Designing a minibinder against a Fis family transcriptional regulator

How can a small protein grip a stretch of beta sheet and an adjoining loop, where greasy, polar and charged groups lie side by side? That is the problem posed by this site on a Fis family transcriptional regulator from Gammaproteobacteria.

Target sequence: MRKTDKKRERDIIRALTELCEAAKLDHPGFIWLTHEVNYQRFPQSLQVTLVFAESVNDAQMAEQFRALLSDVQAALQPVIGISLPAAQIAACREHRLH

Starting binder, 94 residues: SEAEVEALYRRLSRGRRRLPPRVRRRLRRAAREHDPELARRVSRRAYRRVAPESLRQVAAWLEPDGLRVGLLLRLGGEWYFFSFDLPASDLAQR

The two are predicted to dock like this:
Amino acid sequence: MRKTDKKRERDIIRALTELCEAAKLDHPGFIWLTHEVNYQRFPQSLQVTLVFAESVNDAQMAEQFRALLSDVQAALQPVIGISLPAAQIAACREHRLH
Amino acid sequence: SEAEVEALYRRLSRGRRRLPPRVRRRLRRAAREHDPELARRVSRRAYRRVAPESLRQVAAWLEPDGLRVGLLLRLGGEWYFFSFDLPASDLAQR
């Protein structure tokens, strides 16, 4: 990993960590987010995935996803220099296994 | 012990492409019990070879009496997140 890629990764993690903590407070059905990226194909390979609680119905998930999508874009824009396309931001529901 | 839980948490959280056998068995069982179609997809992939490529992220939350483990999967163009609890008693048995 190049020195500039290490800085990008640190900055992305910081921005998304702050967003994740805020989202947990503002959206009770939101659990967690994560990202993945291949710096050889940056920023087109940057994927952010939002995870919602199993109890969240489809309408609630869609509403919260729309709000968080704009927040992800705003948090990352200063770091990656563009507004991350919505196609690179996904949502899924947690399936708790017993 | 707390040290064993921390070691497993670190192992599950850091960059492993190949699933530990215990995690794979729990994922397979849980997928079958929760969603038959997902269970079929996960079981086929886990058995055949592509589990590391289908498993995109491993998350773990340290809890007072164990770990909550999450697995982010990309299967058939869709995203799935499974989670399960690993109590400290299960982690102490090696």

All structures and outcomes here are predictions, untested by experiment. Each mutant is made by editing the incumbent, the best binder so far. Residues belong to the binder unless marked as the target's.

1. Problem: Is A30I with L72F a neutral change for binding? Solution: No, it is predicted to be detrimental. Position 30, in helix 2, still touches target L97. In strand 2, F72 trades target T49 for target W32, T34 and V51, while W79 loses its packing. The larger ring may disturb its neighbours, though neither edit is tested alone.

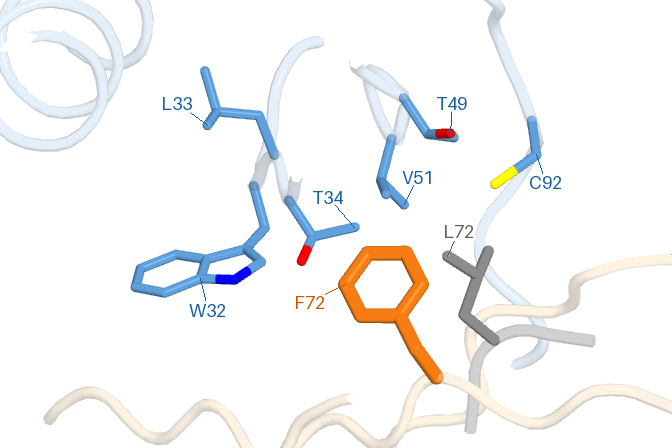
L72F near target W32, T34, T49 and V51, with the old side chain gray, the new one orange and target residues blue. In every panel, a dashed line is a polar contact in that particular model; the text goes by what most predictions agree on, which may be fewer bonds.

2. Problem: Is binding enhanced by R56F with R68M? Solution: No, predicted binding is greatly diminished. R56 in strand 1 and R68 in strand 2 form salt bridges with target E36 and E94, respectively. Uncharged replacements cannot, which may explain why the mutant has no reliable placement.

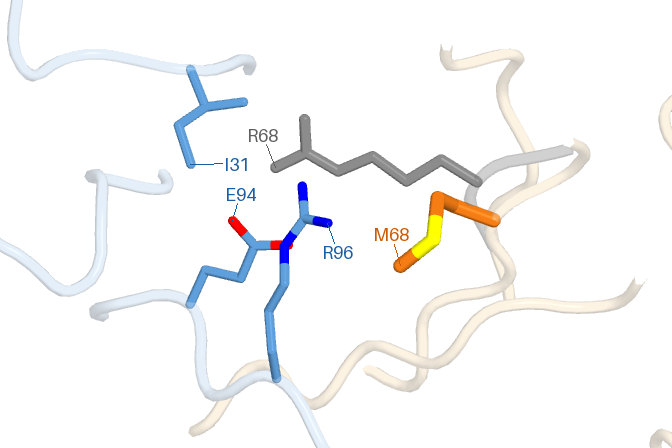
R68M near target I31, E94 and R96.

3. Problem: Does R68D with F81Y weaken or strengthen the association? Solution: It weakens it sharply in the model, leaving the pose uncertain. D68 would face target E94 with a like charge, and Y81 adds a hydroxyl to a strand 3 ring that rests against target W32, V51 and E94. Either could be responsible.

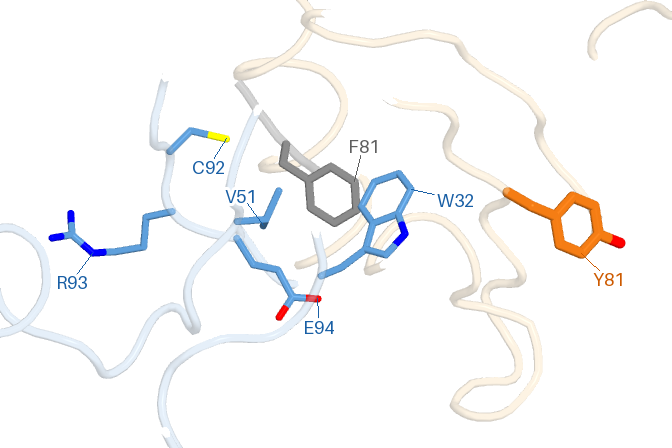
F81Y, laid onto the incumbent's pose, near target W32, V51 and E94.

4. Problem: In your opinion, does F81E with D85Q push affinity up or down? Solution: Predicted affinity goes far down, and no dependable complex emerges. These strand 3 edits put a charge where a ring meets target W32 and V51, and remove the charge paired with target R96.

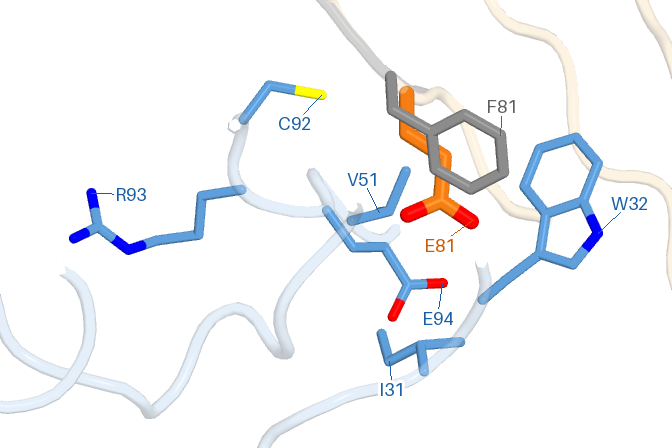
F81E, laid onto the incumbent's pose, near target W32, V51 and E94.

5. Problem: Does F81V outperform the incumbent at binding? Solution: No, it is predicted to underperform badly, with no clear docking arrangement. Valine is hydrophobic and suits strands, but is probably too short to span target W32, V51 and E94. The starting design remains the incumbent.

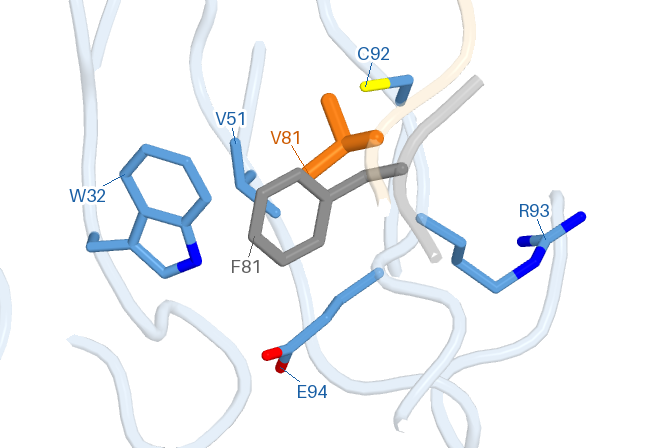
F81V near target W32, V51 and E94.

6. Problem: Is H34G with W61R neutral as far as binding goes? Solution: No, it is predicted to be highly beneficial, and both edits carry forward. Loop residue 34 gives up its hydrogen bond and packing with target H95. In strand 1, R61 still lies against target W32 and adds a hydrogen bond to the target I31 backbone, despite the nearby positive charge of target K24. Elsewhere, Y9, R16 and R68 gain contacts with target L97, H98 and W32, respectively. This mutant alone cannot divide the credit.

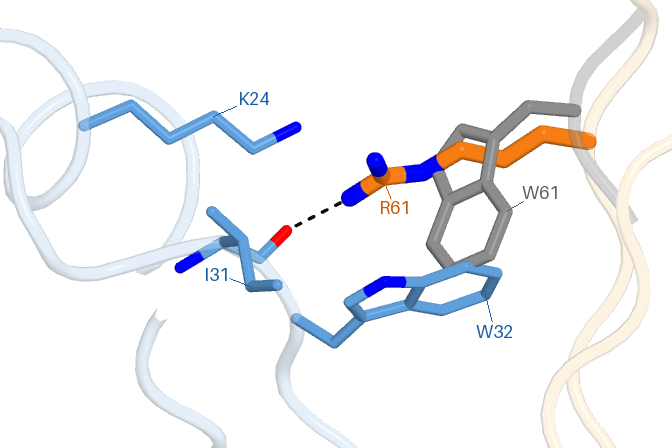
W61R near target K24, I31 and W32.

7. Problem: Is binding enhanced by W79P with F81L? Solution: Yes, predicted binding is enhanced, and this becomes the incumbent. In strand 3, W79 covers target Q47, A90 and C92, whereas P79 sits against target T49 and A90. L81 retains the ring's partners. L12 reaches target L97, while target E36 gains packing from L72 and a salt bridge from R74. Perhaps smaller side chains let these neighbours settle closer.

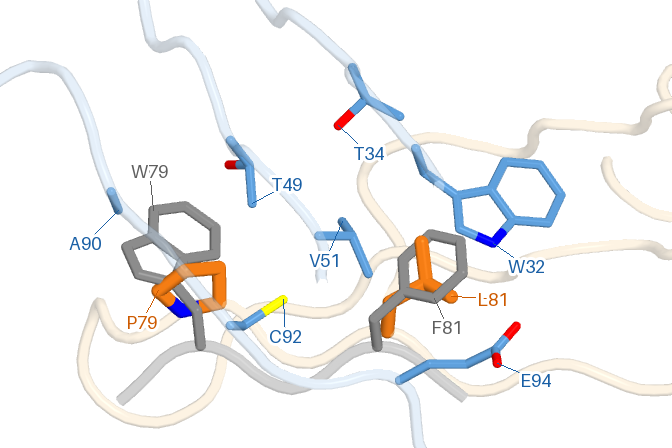
F81L and W79P near target W32, T49, V51 and A90.

8. Problem: Does A59L with F82Y weaken or strengthen the association? Solution: It is predicted to do neither, so the incumbent stays. L59 in strand 1 touches target T34 as well as W32, and Y82 in strand 3 keeps the contacts with target H95 and L97. Gains and losses elsewhere may cancel.

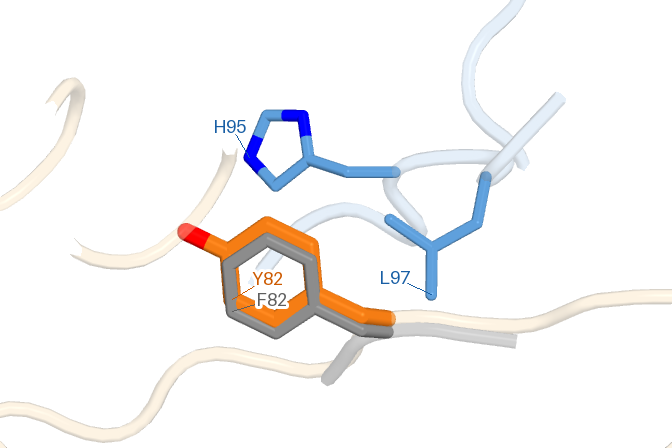
F82Y near target H95 and L97.

9. Problem: Would you expect R61L with L72K to push affinity up or down? Solution: Far down, by prediction. L61 still touches target W32 but cannot hydrogen-bond to target I31. K72 exchanges packing against target T34, E36 and T49 for a salt bridge and a hydrogen bond to the last two. New polar contacts apparently fail to repay the combined losses.

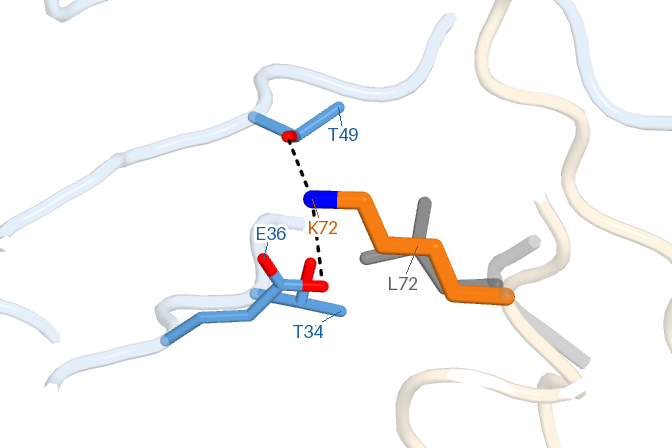
L72K near target T34, E36 and T49.

10. Problem: Does L81P with L86V outperform the incumbent? Solution: No, its computed binding is far poorer and its pose unresolved. L86, in strand 3, has no lasting target contact, but L81 pairs backbone to backbone with target H95. Proline lacks an amide hydrogen and distorts strands, making it the likelier cause.

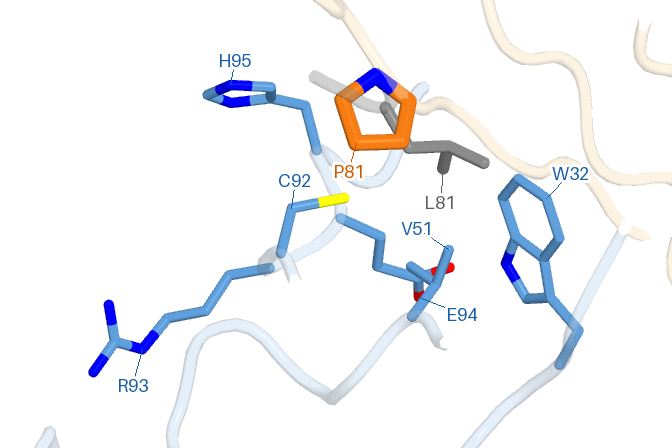
L81P near target W32, V51 and H95.

11. Problem: Is Y9W with S83T a neutral change? Solution: No, it is predicted to be very detrimental. W9 in helix 1 still meets target L97. T83 in strand 3 keeps the backbone pairing and reaches target W32, but loses serine's hydrogen bond to target R96. R56 and L72 also lose packing, so added bulk at either edited site may shift the binder.

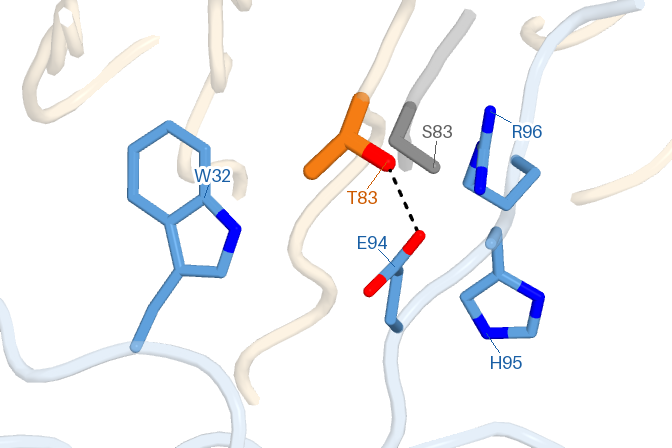
S83T near target W32, E94, H95 and R96.

12. Problem: Is binding enhanced by Y9R with R68T? Solution: No, modelled binding is essentially unaltered, and neither edit is kept. R9 holds target L97 and adds a hydrogen bond to the target R96 backbone. T68 still touches target W32, shedding both the salt bridge to target E94 and the likely repulsion from target R96. R61 loses its bond to target I31 and moves away from target K24. These trades may balance.

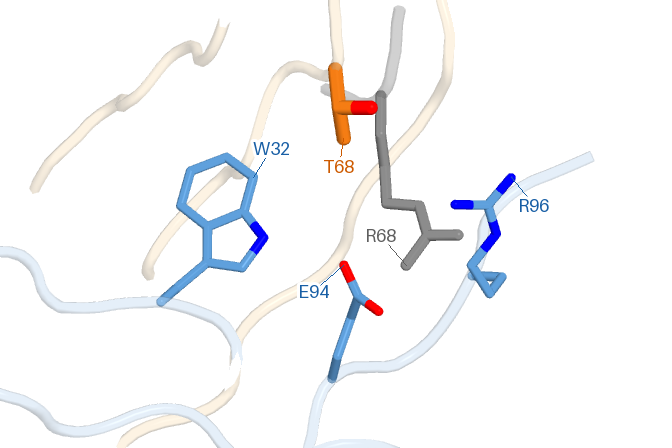
R68T near target W32, E94 and R96.

13. Problem: Does V69Y with F82N weaken or strengthen the association? Solution: It is predicted to weaken it severely, with no trustworthy pose. V69 in strand 2 only grazes target W32, and tyrosine may not fit there. Asparagine at 82 removes the ring lying against target H95 and L97. Either edit could do the damage.

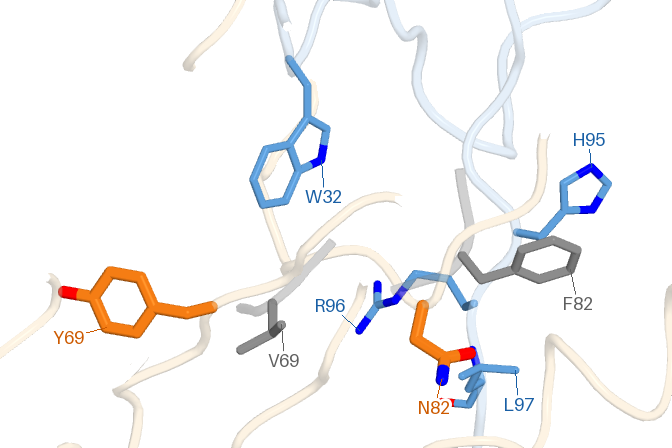
F82N and V69Y, laid onto the incumbent's pose, near target W32, H95 and L97.

14. Problem: Which way do you think L72V pushes affinity? Solution: Steeply down, in the model. Leucine spans target T34, E36 and T49, whereas valine merely brushes the first, and R74 loses its salt bridge to target E36. Reach and shape seem to matter as well as hydrophobicity.

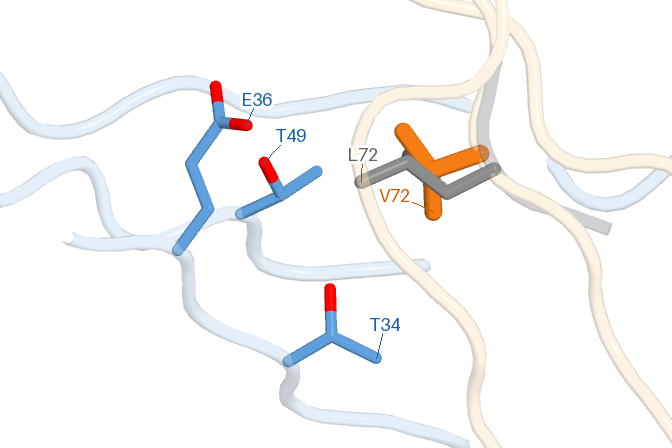
L72V near target T34, E36 and T49.

15. Problem: Does L81F outperform the incumbent at binding? Solution: Yes, it is predicted to, and it is kept. The restored ring has the same partners, target W32, V51 and E94, but probably fills the space better. V5, R74 and P79 gain contacts with target H95, T49 and C92, respectively. This points to W79P as the useful edit in mutant 7.

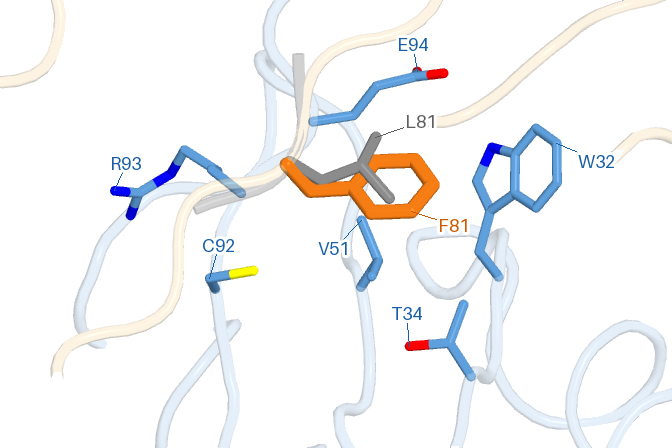
L81F near target W32, V51 and E94.

16. Problem: Is R16A with F81Y neutral for binding? Solution: No, it is computed to be strongly detrimental. Residue 16, in helix 1, loses only a glancing contact with target H98. Y81 adds a hydrogen bond to target W32, but R61 no longer packs against that residue. The hydroxyl may upset this cluster, although its effect is not isolated.

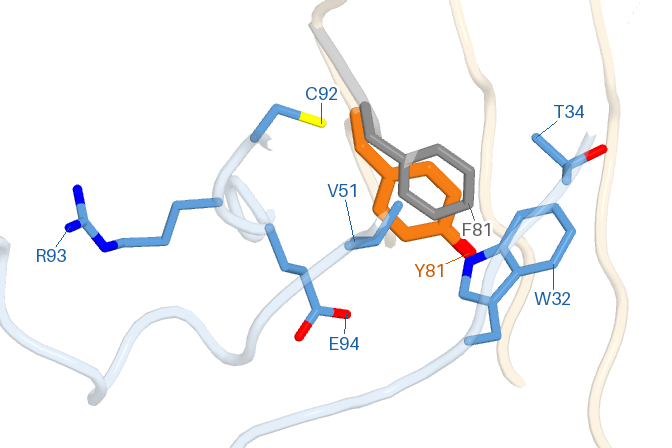
F81Y near target W32, V51 and E94.

17. Problem: Is binding enhanced by R61W? Solution: No, predicted binding is much diminished, so R61 stays. Tryptophan still touches target W32, but the hydrogen bond to target I31 disappears, as does R68's packing against target W32. This single edit supports a major role for R61 in mutant 6. The hydrogen bond may not be the whole reason, since mutant 12 loses it at no net cost.

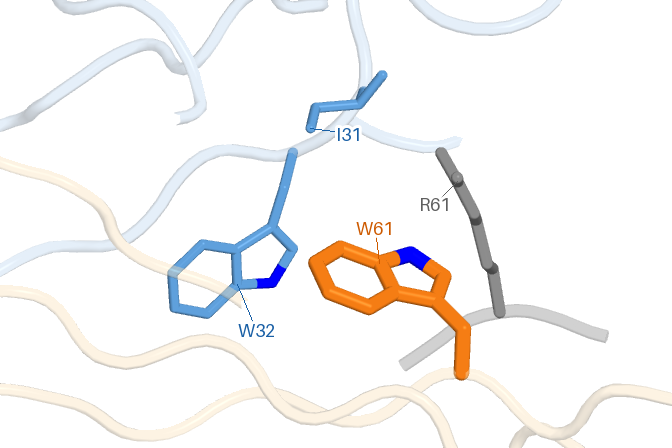
R61W near target I31 and W32, with the old binder laid onto the new pose.

The best design overall carries H34G, W61R and W79P, and is predicted to bind far better than the start, with a confidently modelled interface.

Final sequence: SEAEVEALYRRLSRGRRRLPPRVRRRLRRAAREGDPELARRVSRRAYRRVAPESLRQVAARLEPDGLRVGLLLRLGGEPYFFSFDLPASDLAQR

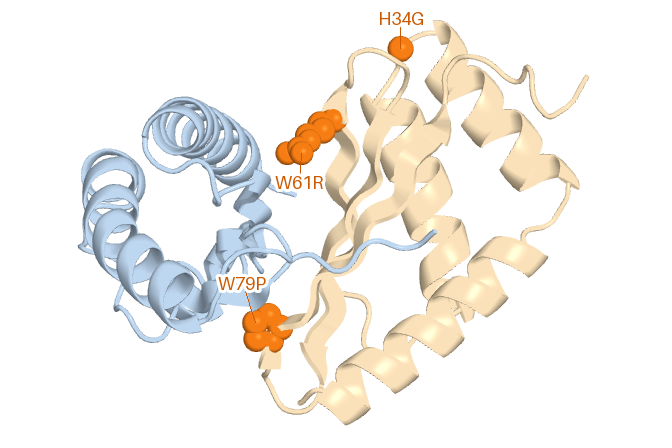
The final complex, with the target pale blue, the binder pale orange and side chains that differ from the start as orange spheres.

What does this target want from a binder? The predictions favor a strand whose positions 81 and 83 pair with the backbone of target H95 and L97. They favor phenylalanine at 81 against target W32 and V51, with leucine second, along with leucine at 72 across target E36 and T49, arginine at 61 beside target I31 and W32, and proline over tryptophan at 79. On the weaker evidence of paired edits, they also favor an aromatic ring at 82 and serine at 83. R74 and D85 complement the charges of target E36 and R96, while positions 9, 59 and 68 appear to allow some variation.

The predictions argue against valine at 72 or 81 and tryptophan at 61. They also warn, less directly, against polar groups or proline at 81 and a ring or positive charge at 72, even where the replacement offers a new contact.